Substitutions in a nanobody against a putative Se/S carrier protein-like domain

A helical histidine marked one end of the site on the target, a putative Se/S carrier protein-like domain-containing protein from a Coriobacteriales bacterium. Beside it lay a methionine-rich hydrophobic patch, bordered by arginines. All structures and binding effects were computed, not measured.

Target sequence: MTNFYVLFESHTYGMALYRYCRDRNICVRISPTPRAASVCCGMSLLVSPEDIEAVRKCIEESGIAVLKVVELPQQINPKRDIYC

Starting nanobody, the first baseline: QVQLQESGGGLVAAGGSLRLSCAASGNVSSLFFAGWYRQAPGKERELVASISENGSTEYADSVKGRFTISRDNAKNTVYLAMASLKPEDTAVYYCAAIVYIIVDGEYVLDDDELYWGQGTQVTVSS

Backbone model:
Amino acid sequence: MTNFYVLFESHTYGMALYRYCRDRNICVRISPTPRAASVCCGMSLLVSPEDIEAVRKCIEESGIAVLKVVELPQQINPKRDIYC
Amino acid sequence: QVQLQESGGGLVAAGGSLRLSCAASGNVSSLFFAGWYRQAPGKERELVASISENGSTEYADSVKGRFTISRDNAKNTVYLAMASLKPEDTAVYYCAAIVYIIVDGEYVLDDDELYWGQGTQVTVSS
Repeated sequence: MTNFYVLFESHTYGMALYRYCRDRNICVRISPTPRAASVCCGMSLLVSPEDIEAVRKCIEESGIAVLKVVELPQQINPKRDIYC
Repeated sequence: QVQLQESGGGLVAAGGSLRLSCAASGNVSSLFFAGWYRQAPGKERELVASISENGSTEYADSVKGRFTISRDNAKNTVYLAMASLKPEDTAVYYCAAIVYIIVDGEYVLDDDELYWGQGTQVTVSS
């Protein structure tokens, strides 16, 4: 199983898209950028496969700068409460 | 529970300085992201300055060169040093943070929502 990570050049863009999606009840989670996707910013948005198309629409509608979207193997923290 | 407590707001003359503090307490291991937002009457809340866990800082264009964000990791506290204050800086300033918490001995990023402080009023008289 995989998840998607939305990557940014700056955490300001990451926070902007996070709030945009959450205001529209779209499940995005803030995540440290995985090592496999190293970029200039350590903040990314973690998106499930079922939500990625809604998030892509949010990116288009908002015009918020996104570096890229990557698909990576799921990382599960069993102590972490996933809410959405 | 995680709580954010702001302090340091007040009334200051134009050209003056203030330093805001935001202390995180409760079940907080460390700060992943911390930022200062402000909201002037009739305006939307805007991000003013932010600092990542690796120390990278970002500023709104309107405050670059005048405001400095910093953090004290040992105290889980974030500061905003504001200099050369202008009347247009008048707003309620809110601290926001994304934190790591400890669950059963493991560090977990608590990403359900940003934690917000109650806000502190900054008023710059002309």

Numbering ran sequentially along each chain, without an antibody scheme.

The first step was S52R+T57S+I98S+D111G. In CDR2, Ser52 and Thr57 grazed target His11. In CDR3, Ile98 packed against target Met15 and Ile30, and Asp111 formed salt bridges with target Arg29 and Arg80. Modelling suggested that the set hindered recognition. No reliable pose emerged, perhaps because hydrophobic packing and charge pairing were removed together.

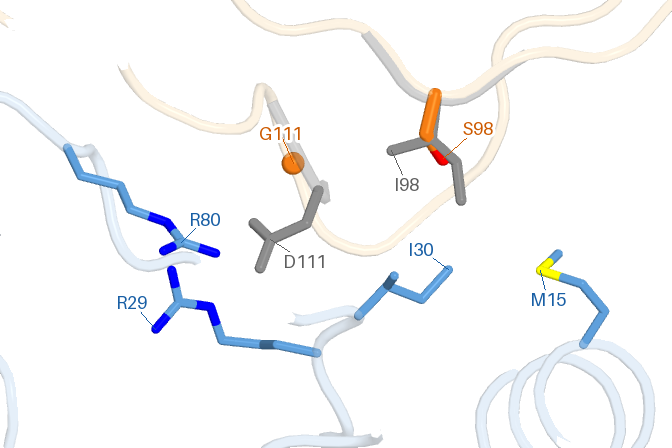
D111G and I98S overlaid on the earlier pose near target Met15, Arg29, Ile30 and Arg80, with old side chains gray, new ones orange and target residues blue. The close-ups each come from a single predicted structure, whose polar contacts are dashed; the discussion ignores those that don't recur across predictions.

Next came E58H+D112S. Binder Glu58 hydrogen-bonded to target Ser10, Thr12 and the backbone of His11 and Thr12, while Asp112's backbone bonded to target Arg22. The mutant looked like a step backward in the prediction. Its placement was uncertain; histidine probably could not reproduce the carboxylate's several bonds.

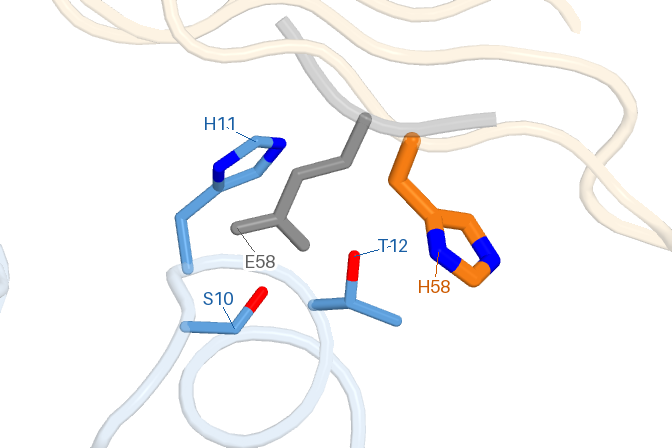
E58H beside target Ser10, His11 and Thr12.

L109N replaced a CDR3 leucine that rested on target Pro32 and bonded through its backbone to target Arg80. The expected effect was weaker binding. No dependable pose was found, and a polar amide seemed a poor partner for the proline ring.

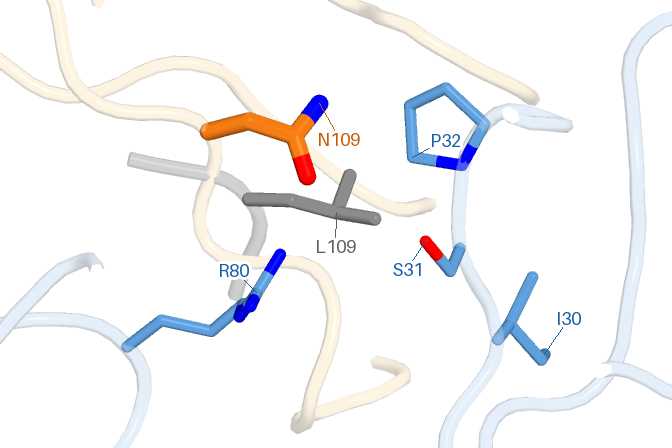
L109N near target Ile30, Ser31, Pro32 and Arg80.

V103G+L109E changed that leucine along with binder Val103, which lay against target Lys79. Predicted affinity fell sharply. The complex was unresolved, plausibly because two nonpolar contacts gave way to a flexible glycine and a charge.

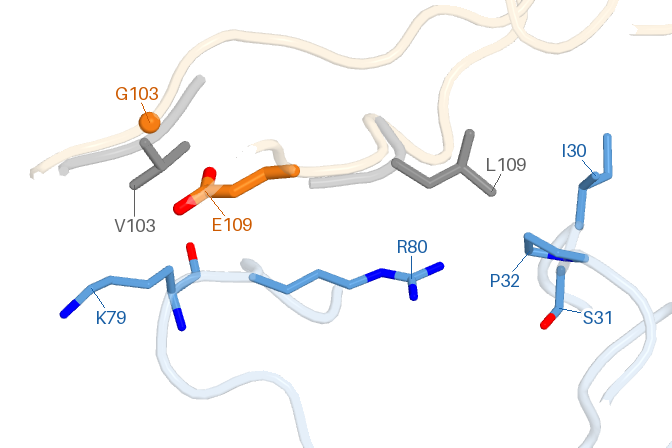
L109E and V103G overlaid on the earlier pose near target Pro32, Lys79 and Arg80.

F32S+I51K+I98L+D112E followed. CDR1's Phe32 covered target Ile30, Pro32 and Met43, Ile51 brushed target His11, and Ile98 and Asp112 sat as before. Modelled binding trailed the baseline by far. There was no credible pose, and stripping the ring from a hydrophobic patch was one possible cause.

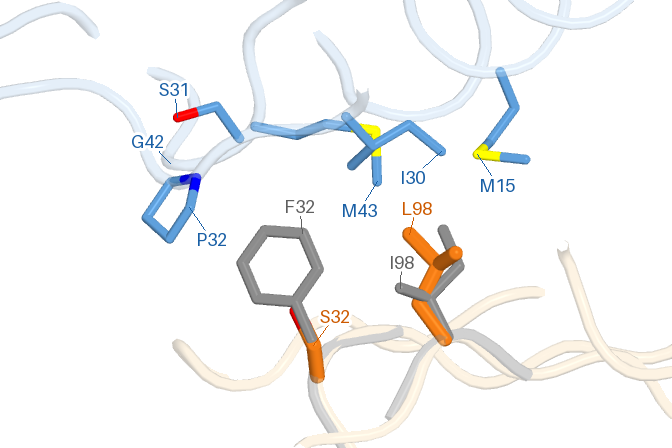
F32S and I98L overlaid on the earlier pose near target Met15, Ile30, Pro32 and Met43.

N54G concerned a CDR2 asparagine with no lasting target contact. It was predicted to help binding and became the baseline. Glycine made no steady contact either, so contacts did not explain the gain; it may have eased the loop's turn.

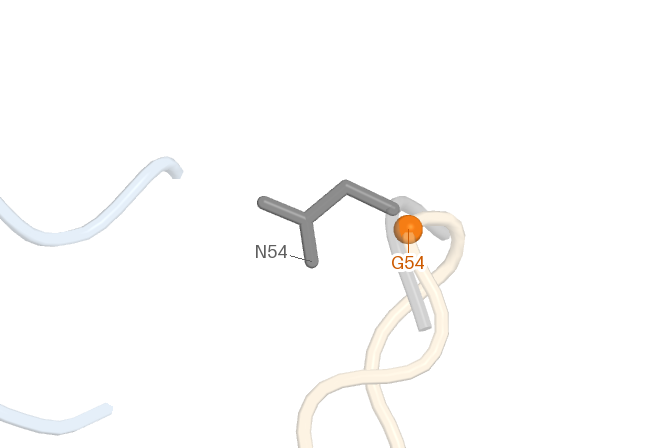
N54G, with no target residue close enough to draw.

F32E+I98L+V108R+L114K revisited Phe32 and Ile98 on the hydrophobic patch. Binder Val108 skimmed target Arg80, and Leu114 leaned on target Met15. Modelling suggested that recognition was severely hindered. No pose was trustworthy, likely because charges landed on nonpolar surface and an arginine approached another.

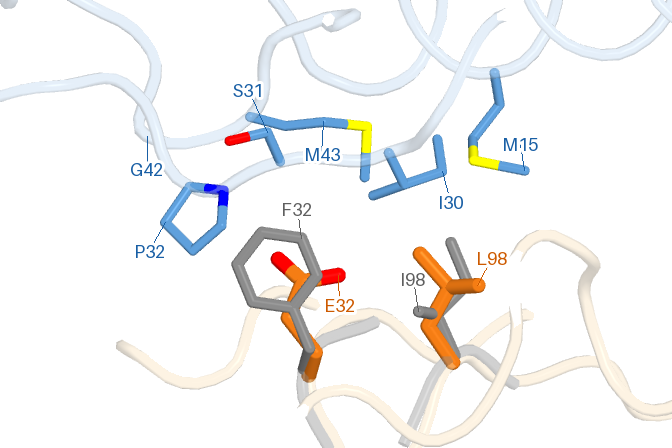
F32E and I98L overlaid on the earlier pose near target Met15, Ile30, Pro32 and Met43.

The next step was F33Y+E58H+L109M+D112H. CDR1's Phe33 packed on target His11, Met15 and Met43, and Glu58 held its hydrogen bonds. Leu109 now touched target Ile30 and Pro32, and Asp112 target Tyr83. The computed result looked like a setback. Tyr33 kept the same partners, and Met109 and His112 added contacts, but His58 merely touched target Thr12, and binder Trp116 left target Arg19. The lost Glu58 bonds probably outweighed the additions.

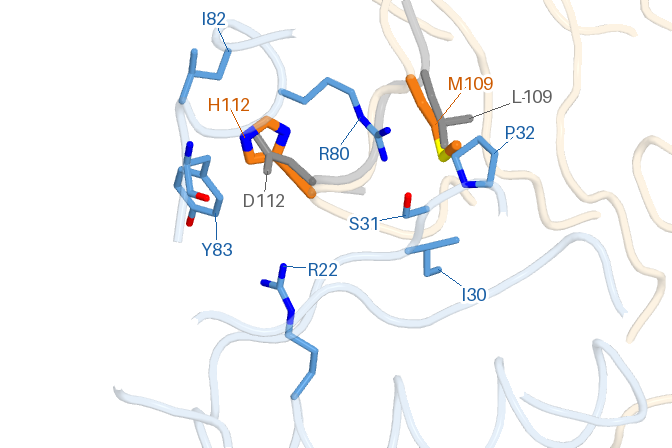
D112H and L109M near target Ile30, Pro32, Ile82 and Tyr83.

S50Y replaced a CDR2 serine hydrogen-bonded to target His11. Binding was expected to weaken greatly. The variant could not be placed with confidence, suggesting too little room for a large ring.

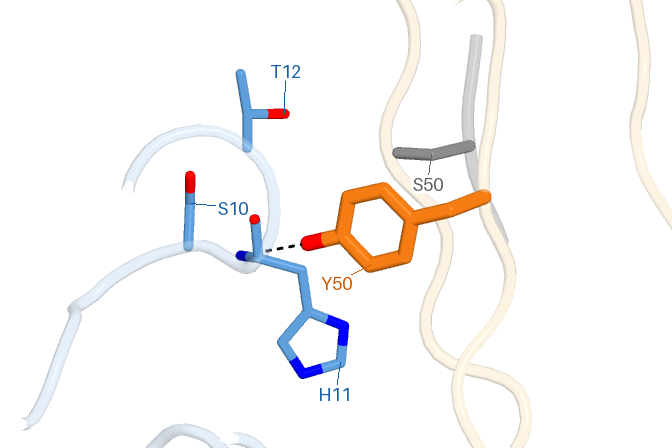
S50Y beside target Ser10, His11 and Thr12.

F33W+E113H altered the ring on target His11, Met15 and Met43, plus a CDR3 glutamate at the fringe of target Tyr18. Predicted affinity increased, and both substitutions were carried forward. Trp33 kept all three partners, and His113 stayed peripheral. The broader indole may have covered the patch better, though neither substitution was tested alone.

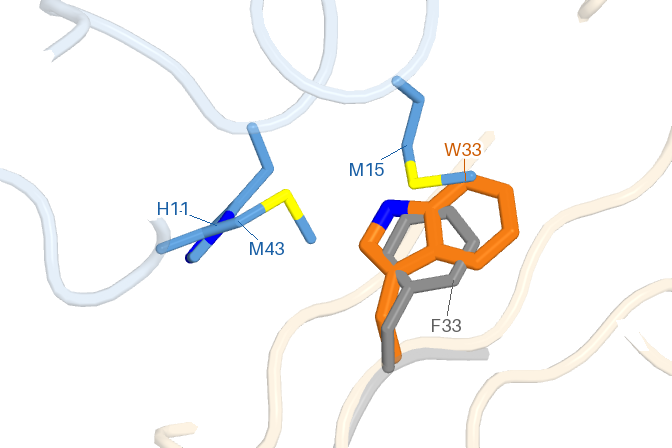
F33W against target His11, Met15 and Met43.

In S50E+E58R+I98V+D112G, Ser50 had been grazing target Thr12, Glu58 bonding to the Ser10–Thr12 stretch and Ile98 covering target Met15 and Ile30. Asp112 had formed a salt bridge with target Arg22. Modelled binding fell far behind the baseline. Glu50 bonded to target Thr12, but Arg58 only touched Ser10, Val98 lost Met15, and Gly112 offered just backbone bonds. The relocated carboxylate apparently could not make up for these losses.

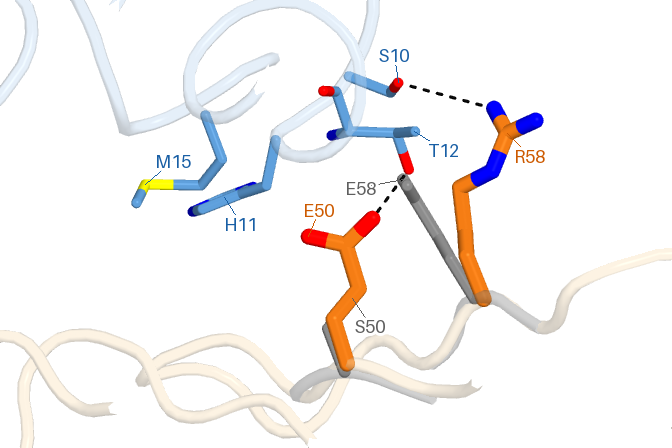
E58R and S50E near target Ser10, His11, Thr12 and Met15.

E58K+Y100A involved the same hydrogen-bonding glutamate and a CDR3 tyrosine that scarcely reached target Pro32. The pair was predicted to hurt binding badly. No convincing pose remained. Lysine cannot accept hydrogen bonds from backbone amides, a likely factor, although Tyr100 may have supported its loop.

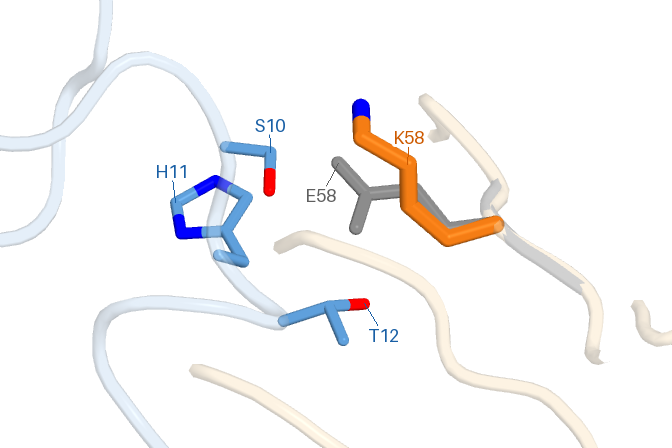
E58K overlaid on the earlier pose near target Ser10, His11 and Thr12.

D112R reversed the charge of the aspartate that paired with target Arg22 and touched Tyr83. Modelling suggested essentially unchanged recognition, and the baseline stayed. Arg112 bonded through its backbone to target Tyr18, reached the backbone of Arg80 and Tyr83, and packed on Tyr83 and Cys84. Binder Asp111 gained a backbone bond to target Ile30. The lost salt bridge and repulsion from target Arg22 and Arg29 may have cancelled these gains.

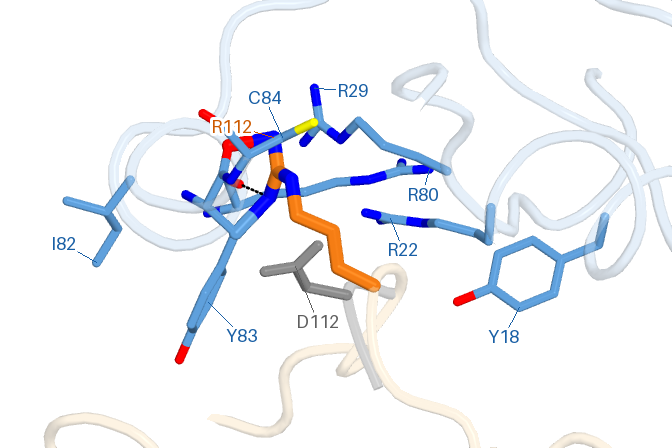
D112R among target Tyr18, Arg22, Arg29, Arg80 and Tyr83.

S52N+I98V+I101L+D112R came next. Ser52 hardly met target His11, Ile98 covered target Met15 and Ile30, Ile101 had no stable contact, and Asp112 still paired with target Arg22. In the prediction this looked like an improvement, and all four entered the baseline. Asn52 packed on His11, Val98 kept both partners, and Leu101 stayed clear. Arg112 met target Tyr18 and Tyr83, and the Asp111 backbone bond to Ile30 reappeared. Since D112R alone had been neutral, the gain presumably required at least one companion.

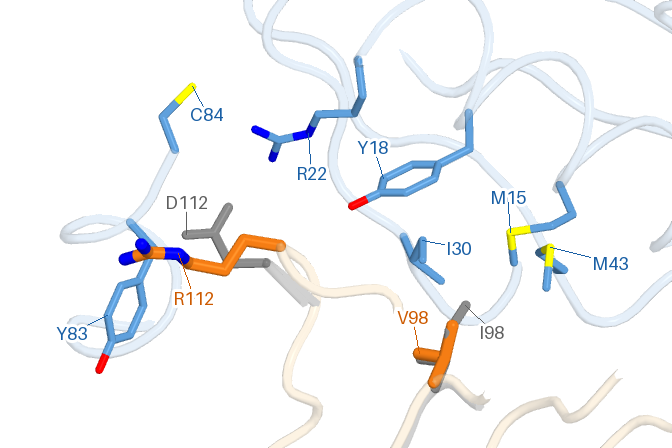
D112R and I98V near target Met15, Tyr18, Arg22, Ile30 and Tyr83.

W33V replaced the tryptophan, which now hydrogen-bonded to target His11 besides packing on it, Met15 and Met43. Much weaker binding was expected. Val33 lost Met43 and the hydrogen bond, while binder Ser56 and Glu58 each lost a bond to His11. The large ring seemed to brace its neighbours as well as cover the patch.

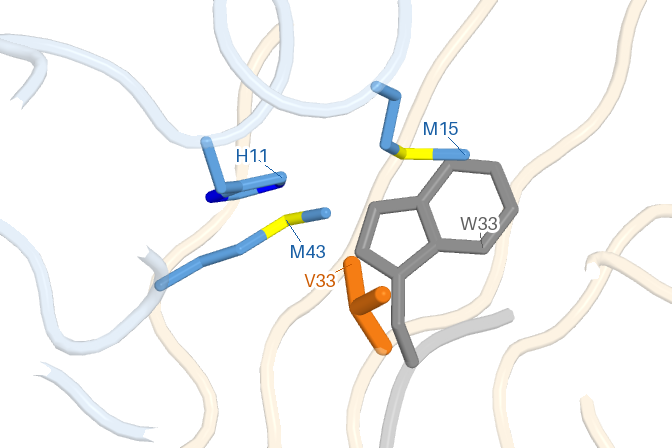
W33V against target His11, Met15 and Met43.

L114F changed a CDR3 leucine lying on target Met15 and Arg19. Predicted affinity decreased. Phe114 added target Tyr18, but binder Trp33 lost target Met43 and binder Tyr37 lost target Arg19. The extra bulk may have nudged the surfaces apart.

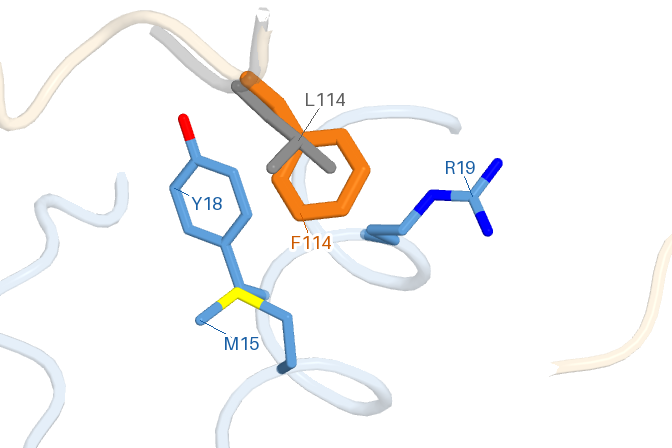
L114F beside target Met15, Tyr18 and Arg19.

The best design carried F33W+S52N+N54G+I98V+I101L+D112R+E113H. Its predicted binding was far better than the start's, with moderate confidence in the modelled interface.

Final sequence: QVQLQESGGGLVAAGGSLRLSCAASGNVSSLFWAGWYRQAPGKERELVASINEGGSTEYADSVKGRFTISRDNAKNTVYLAMASLKPEDTAVYYCAAVVYLIVDGEYVLDDRHLYWGQGTQVTVSS

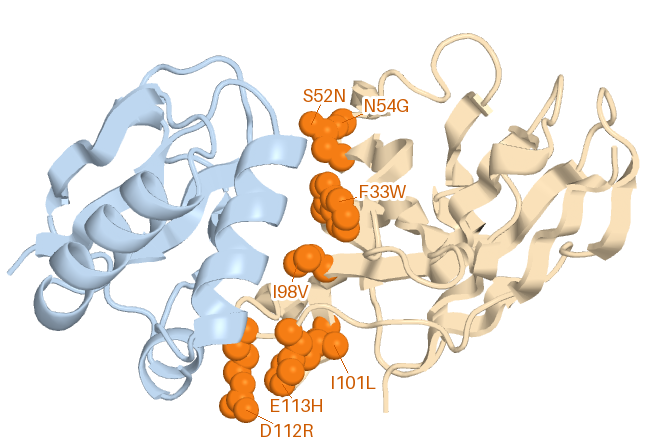
The final complex, with the target pale blue, the binder pale orange and side chains differing from the start as orange spheres.

The predictions favored hydrophobic cover over target Met15, Ile30, Pro32 and Met43: aromatics at binder positions 32 and 33, with tryptophan at 33, a branched aliphatic residue at 98, and leucines at 109 and 114. Target Ser10, His11 and Thr12 were best served by binder Glu58 and a small Ser50. Binder Asp111 suited target Arg29 and Arg80, while position 112 tolerated either charge. The support for 32, 58, 98 and 111 came only from contacts and combined substitutions. The predictions disfavored polar or charged groups on the hydrophobic patch, histidine or a positive charge at 58, shrinking 33, and bulky rings at 50 or 114.